Mutating an antibody Fv against Mu-like prophage protein gp16

The surface this antibody covered on Mu-like prophage protein gp16 was mostly helical, with a short loop at one edge, and mixed charged side chains with nonpolar ones. All structures and binding effects here are model predictions, and experiments might show something different.

Target sequence: MKSKYIKLIHIAKSQLNLDDDTYRHLLLNITKKTSTKDMTVWELEKILNNFKSKGFKVKSSKKTGKITATEPVHKKIRSLWLALADAGEIKNRSEKAINSYVKRITGVEVMDWLTKKQARVVIESLKSWQARI

Starting Fv, numbered sequentially along each chain: VH: DVQLQESGPSLVKPSQTLSLTCSVTGDSITDDEWSWIRKFPGNRLEYMGYVASGGFIIYNPSLKSRISITRDTSKNQYYLDLNSVTTEDTATYYCANLIRNYWGQGTLVTVSA VL: DIVLTQSPATLSVTPGNSVSLSCRASQSVSILLHWYQQKSHESPRLLIKAISTRMSGIPSRFSGSGSGTDFTLSINSVETEDFGMYFCQQGSGPLYTFGGGTKLEIK

Here is the predicted structure of the unmutated complex.
Amino acid sequence: MKSKYIKLIHIAKSQLNLDDDTYRHLLLNITKKTSTKDMTVWELEKILNNFKSKGFKVKSSKKTGKITATEPVHKKIRSLWLALADAGEIKNRSEKAINSYVKRITGVEVMDWLTKKQARVVIESLKSWQARI
Amino acid sequence: DVQLQESGPSLVKPSQTLSLTCSVTGDSITDDEWSWIRKFPGNRLEYMGYVASGGFIIYNPSLKSRISITRDTSKNQYYLDLNSVTTEDTATYYCANLIRNYWGQGTLVTVSA
Amino acid sequence: DIVLTQSPATLSVTPGNSVSLSCRASQSVSILLHWYQQKSHESPRLLIKAISTRMSGIPSRFSGSGSGTDFTLSINSVETEDFGMYFCQQGSGPLYTFGGGTKLEIK
């Protein structure tokens, strides 16, 4: 949960073109802390909401198909998806297709927004699908 | 030789819970997908859902508010509970493993006042 | 989820004639498309696995074909034991689904 929010905050810093001094002043002003490592989930959420109000848009990657999440469960989902594609079950390898499947299983629009529990549900559904082959 | 046997009541009243047991012999239910499927009087089949490794469950969205599938690996049994039944739930209910092509005999459950 | 539409709903045939049963998917399915036969008071019997692989003990008069969204079960020279219900079934994605069925009956 926290690592998902921390990743999005770092993406937002880049999207909003914030230099390091400006970024840390924003964190300090919102939470009285200068490092995301020291923050609670509530504090991280406050920062993310502030960045969204400043124009940060959470969108799935297009054209590249790359997933920017580094969470181990997201890597597992991606690996299982690509294994099904290698087996001929899936023709579309893109992030958009993965997110559509994630939405079907969990109702969550983007893989990066999954809780750990939701990600495990997606992983188990993909493992069950793979066992059918 | 693997056998799947459905058991439970043959008559259930509307608004009650339909509860069935699938007893499996000759193979373990800890792996694979273990399914419930039903056949309506008009011969239409409906896939209801499964329980799989680690207790993972998937349900047909049309049933998701009413259905529960559980298992007891120590008894090698898995279960169907269908809440708030109506006469439209009258069907022959099958337990099955579609990966290995195992099917129970089916049990007719009638929902009637 | 993937909807499978079978046609015709009922097919009347004189034994000895050949028939084709159609199954269409609402979106592309992979190789996990199967055909079942179900006679009165029996459990479904798997005939054809993975589009075209005939199960052991199934007569050679049964065959499956197709790809993508369109699939066919063919029965060459129908015999009296072949009458009953026929279902297609898919296992791609999270949920299995069955087609609505085709009843094969004597003309």

At the start, the heavy chain lay along the target helix running from Val121 to Arg132. The light chain reached the target's loop residue Glu89 and a second helix bearing Tyr101, Arg104 and Ile105. Both chains met at target Arg132. Each variant was compared with the parent sequence, meaning the best design up to that point.

The light-chain p.Ser30Gly+p.Gly91Ala+p.Leu95Asp variant was predicted to be strongly beneficial. In CDR-L3, Leu95 had only grazed the target, whereas Asp95 formed a salt bridge with target Arg104, and Ala91 kept glycine's backbone hydrogen bond to target Arg132. In CDR-L1, Gly30 gave up serine's hydrogen bond to target Glu89, but neighbouring Ile31 gained a backbone bond to that residue and packed against target Gly88. Heavy-chain Tyr50 also gained a hydrogen bond to Arg132. This variant alone could not apportion the credit, and all three mutations entered the parent sequence.

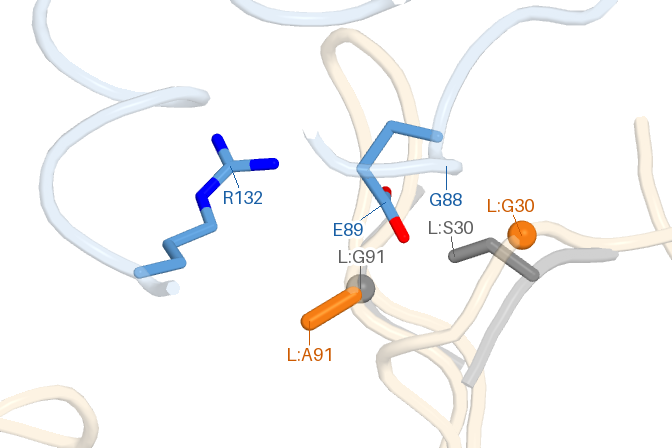
Light-chain p.Gly91Ala and p.Ser30Gly near target Gly88, Glu89 and Arg132, with old side chains gray, new ones orange and target residues blue. These views use one predicted model apiece and draw its polar contacts as dashes; the text counts only contacts that most of the models share.

Applied to this binder, light-chain p.Pro94Thr was predicted to be neutral. The CDR-L3 proline had rested against target Tyr101, Arg104 and Ile105. Threonine kept Tyr101 and Ile105, while light-chain Ser92 picked up contact with target Trp129. A similarly compact side chain apparently served about as well, and Pro94 stayed.

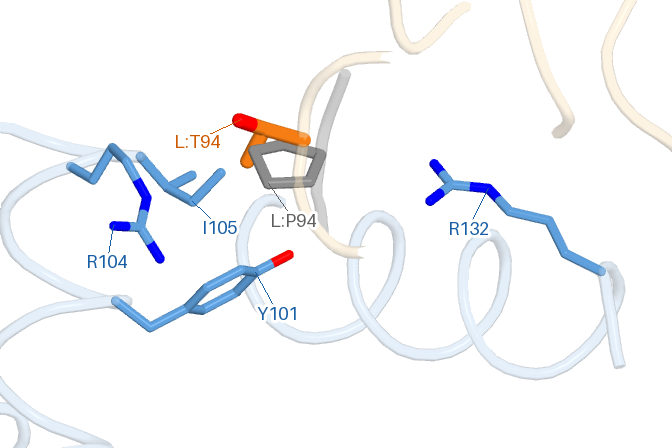
Light-chain p.Pro94Thr with target Tyr101, Arg104, Ile105 and Arg132.

Light-chain p.Tyr96Asp greatly weakened predicted binding. Tyr96, in CDR-L3, had packed against target Arg132 and hydrogen-bonded to it. Aspartate instead paired with target Arg104, and the antibody adopted a different pose. The new salt bridge seemed a poor exchange for a side chain that supported Arg132.

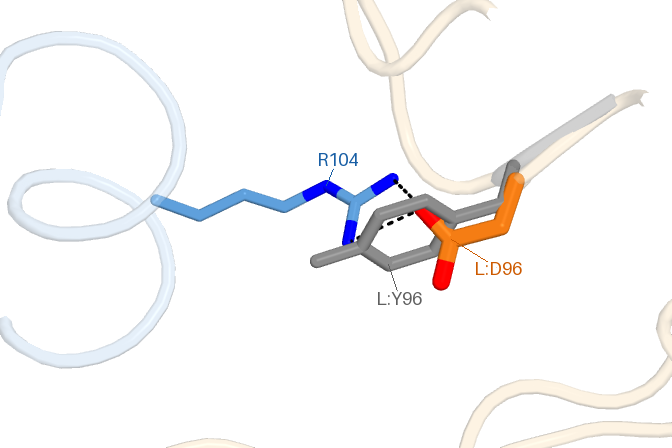
Light-chain p.Tyr96Asp with target Arg104, the old binder laid onto the new pose.

The effect of light-chain p.Asp95Leu on modelled binding, judged against the parent sequence, was a large reduction. Restoring leucine removed the salt bridge to target Arg104 and left no consistent contact in its place, and light-chain Ile31 came away from target Gly88. This reversal isolated one of the earlier mutations and suggested that a negative charge facing Arg104 supplied much of that gain.

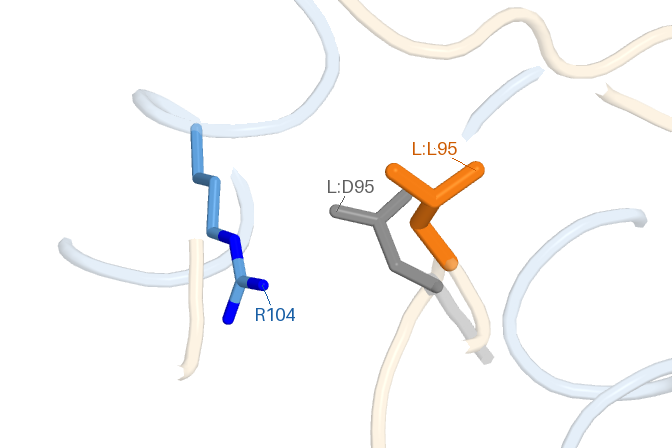
Light-chain p.Asp95Leu with target Arg104.

The light-chain p.Gly93Asp variant was predicted to be strongly detrimental. Position 93 in CDR-L3 kept its backbone hydrogen bond to target Arg132 and added a salt bridge to Arg104, so the contacts did not explain the loss. The loop may have needed glycine's small size and backbone freedom.

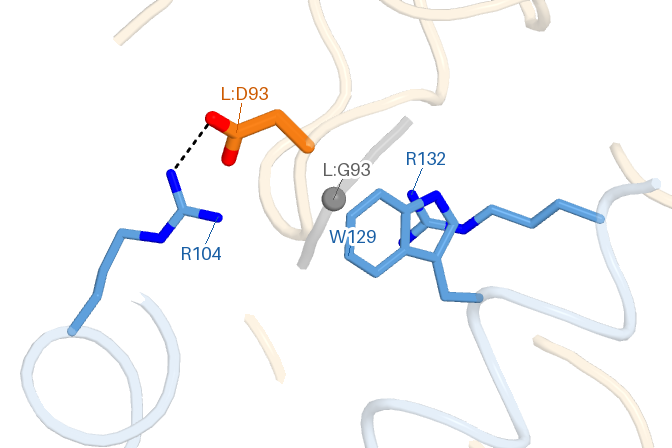
Light-chain p.Gly93Asp with target Arg104, Trp129 and Arg132.

Applied together, heavy-chain p.Glu33Tyr+p.Tyr50Trp and light-chain p.Gly93Phe were predicted to be very harmful to binding. Glu33 in CDR-H1 had formed a salt bridge with target Arg132, while Tyr50 in CDR-H2 and the Gly93 backbone had hydrogen-bonded to it. All three links disappeared. Tyr33 lay against target Ser128 and Ala131, Trp50 against Ser128, and Phe93 hardly reached the target. Light-chain Pro94 also lost its packing. Aromatic bulk apparently could not replace the polar network, though no single mutation could be blamed.

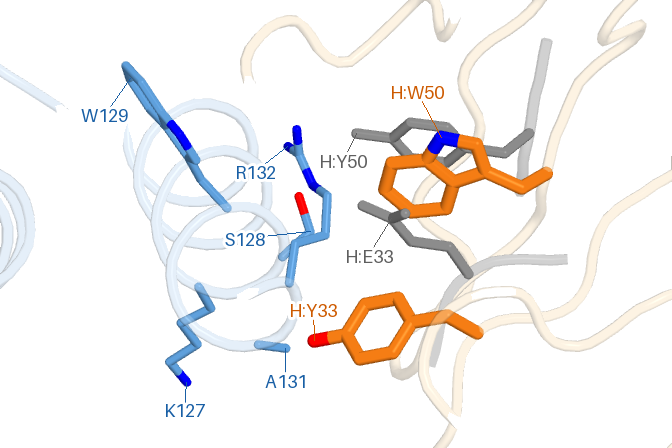
Heavy-chain p.Glu33Tyr and p.Tyr50Trp with target Lys127, Ser128, Trp129, Ala131 and Arg132.

Heavy-chain p.Glu33Ser+p.Ile99Trp with light-chain p.Ile31Leu sharply weakened predicted binding. The complex could not be placed reliably, so the new contacts were unknown. Serine removed the charge facing target Arg132, tryptophan enlarged a CDR-H3 residue that had fitted against target Ala131 and Arg132, and leucine reshaped the one beside target Gly88 and Glu89. Any of these might have contributed.

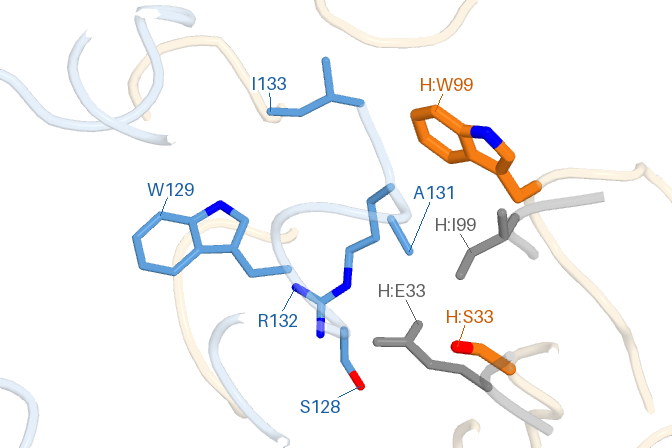
Heavy-chain p.Ile99Trp and p.Glu33Ser with target Ser128, Trp129, Ala131, Arg132 and Ile133, the variant laid onto the earlier design's pose.

The computed effect of heavy-chain p.Ile58Leu+p.Ile99Thr with light-chain p.Gly30Ser was a reduction in binding. Leu58 in CDR-H2 only brushed target Ile105, as isoleucine had. The smaller, more polar Thr99 lost most of the packing on target Ala131 and Arg132. Ser30 regained its hydrogen bond to target Glu89, but light-chain Ile31 lost its hold on Gly88 and Glu89. Either lost contact could have accounted for the decline.

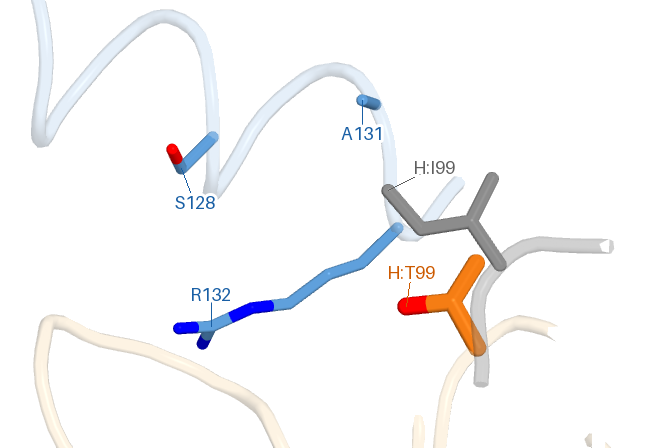
Heavy-chain p.Ile99Thr with target Ser128, Ala131 and Arg132.

The light-chain p.Tyr96Ile variant was predicted to be beneficial. Isoleucine gave up tyrosine's hydrogen bond to target Arg132 but still packed against it. Arginine offers a hydrocarbon stem as well as a charged tip, and together with the aspartate result, this suggested that position 96 mainly needed a well-fitting nonpolar surface. Ile96 joined the parent sequence.

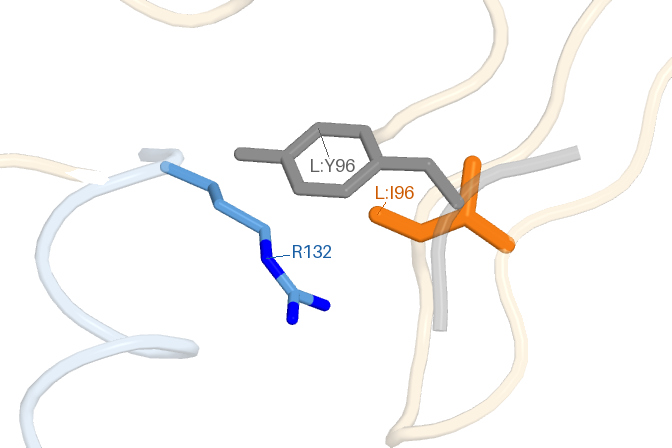
Light-chain p.Tyr96Ile with target Arg132.

Applied to this binder, heavy-chain p.Ala52Val was predicted to be favorable for binding. Alanine in CDR-H2 had scarcely reached target Ser128, whereas valine packed against both Ser128 and Glu124, one helical turn apart. Heavy-chain Phe56, Ile58 and Pro61 gained contacts with target Arg120, Ile105 and Arg104, respectively, although Phe56 left target Ser125 and Glu33 lost some packing on Arg132. The two extra methyl groups probably filled a gap along the helix, and Val52 was carried forward.

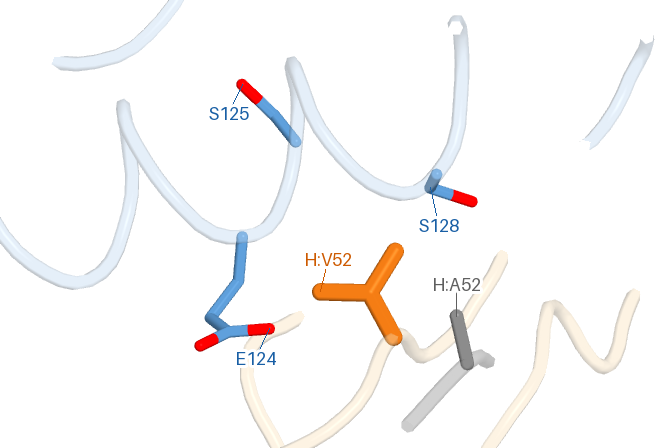
Heavy-chain p.Ala52Val with target Glu124, Ser125 and Ser128.

Heavy-chain p.Tyr50Glu+p.Phe56Trp+p.Ile99Trp greatly weakened modelled binding, and no dependable pose emerged. In the parent sequence, Tyr50 had hydrogen-bonded to target Arg132, Phe56 had covered target Lys117, Arg120, Val121 and Glu124, and Ile99 had met target Ala131 and Arg132. Crowding by the tryptophans or an awkwardly buried glutamate were plausible causes. Both variants containing Trp99 lacked a reliable pose, but neither tested it alone.

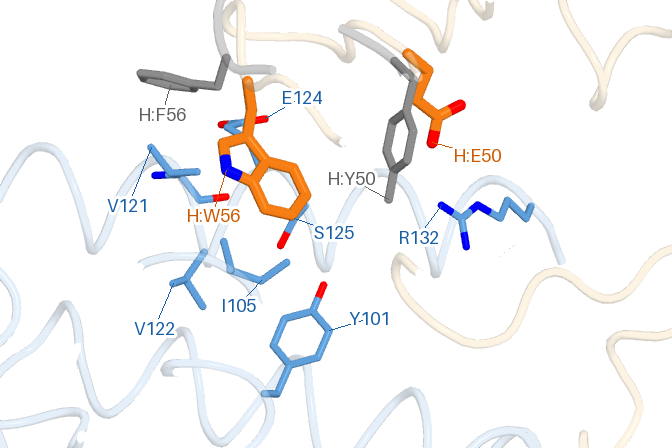
Heavy-chain p.Phe56Trp and p.Tyr50Glu with target Tyr101, Ile105, Val121, Val122, Glu124, Ser125 and Arg132, the variant laid onto the earlier design's pose.

The predicted effect of heavy-chain p.Glu33Gly, judged against the parent sequence, was a drop in binding. Glycine lost both the salt bridge to target Arg132 and a hydrogen bond to target Ser128. Heavy-chain Asp32 gained contact with Ser128 and heavy-chain Ser53 bonded to target Glu124, but these evidently did not make up the difference. This single mutation supported a role for the acid at position 33.

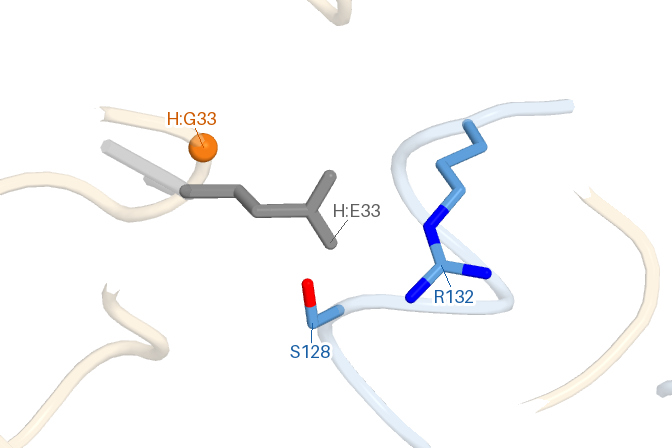
Heavy-chain p.Glu33Gly with target Ser128 and Arg132.

The light-chain p.Ile31Gly variant was predicted to be inconsequential. Packing on target Gly88 and Glu89 vanished, as did a hydrogen bond from light-chain Lys49 to the backbone of target Ile133. Glycine still made the backbone bond to Glu89, suggesting that the main chain mattered more here than the side chain. Ile31 remained in the parent sequence.

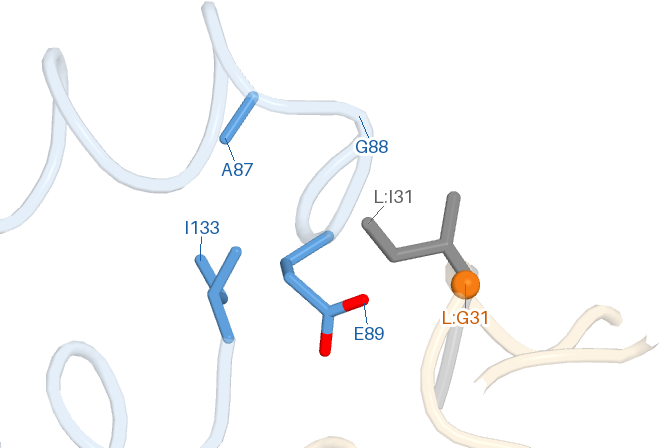
Light-chain p.Ile31Gly with target Ala87, Gly88, Glu89 and Ile133.

Applied to this binder, light-chain p.Leu32Met was predicted to be strongly detrimental. Methionine in CDR-L1 still packed against target Glu89, Arg132 and Ile133, but leucine's backbone hydrogen bond to Glu89 was gone. The light-chain Ile31 contact with Gly88 and the Lys49 bond to Ile133 also went, though losing those had been tolerated in the previous variant. Branched leucine may have seated the loop against Glu89 in a way that flexible methionine could not.

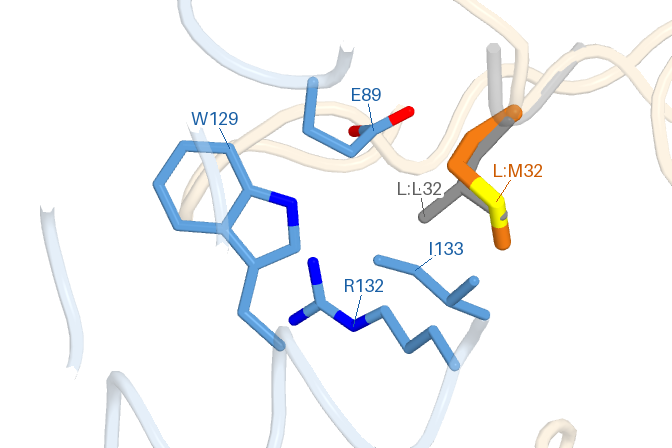
Light-chain p.Leu32Met with target Glu89, Trp129, Arg132 and Ile133.

The best design overall carried heavy-chain p.Ala52Val and light-chain p.Ser30Gly+p.Gly91Ala+p.Leu95Asp+p.Tyr96Ile. It was predicted to bind far better than the starting Fv, with a confidently modelled interface.

Final Fv: VH: DVQLQESGPSLVKPSQTLSLTCSVTGDSITDDEWSWIRKFPGNRLEYMGYVVSGGFIIYNPSLKSRISITRDTSKNQYYLDLNSVTTEDTATYYCANLIRNYWGQGTLVTVSA VL: DIVLTQSPATLSVTPGNSVSLSCRASQSVGILLHWYQQKSHESPRLLIKAISTRMSGIPSRFSGSGSGTDFTLSINSVETEDFGMYFCQQASGPDITFGGGTKLEIK

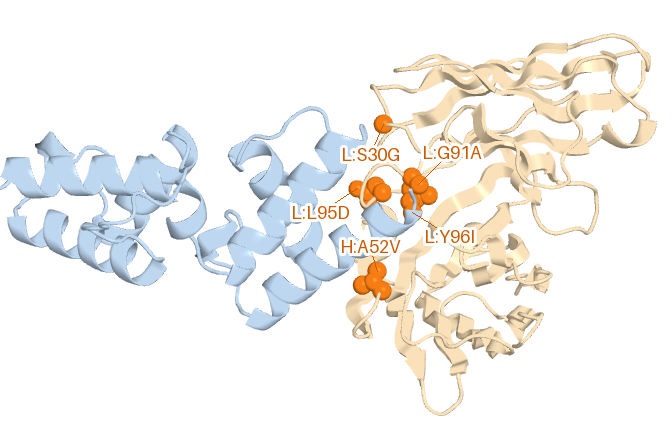
The whole final complex, with the target pale blue, the binder pale orange and side chains that differ from the start as orange spheres.

The predictions favored a binder that surrounded target Arg132, with an acid at heavy-chain 33, hydrogen bonds from heavy-chain Tyr50 and the backbone of light-chain 91 and 93, and aliphatic packing from heavy-chain Ile99 and light-chain Leu32 and Ile96. Target Arg104 called for an acid specifically at light-chain 95. Along the helix, they favored valine at heavy-chain 52 against target Glu124 and Ser128, with Phe56 retained beside it. Target Glu89 was best met by backbone bonds from light-chain 31 and 32, while light-chain 31 tolerated glycine and 94 tolerated threonine.

The predictions argued against aspartate at light-chain 93 or 96, even with a new salt bridge, against methionine at light-chain 32, and against removing either key acid. Adding large aromatics around Arg132 also looked unfavorable, although that evidence came only from combined mutations.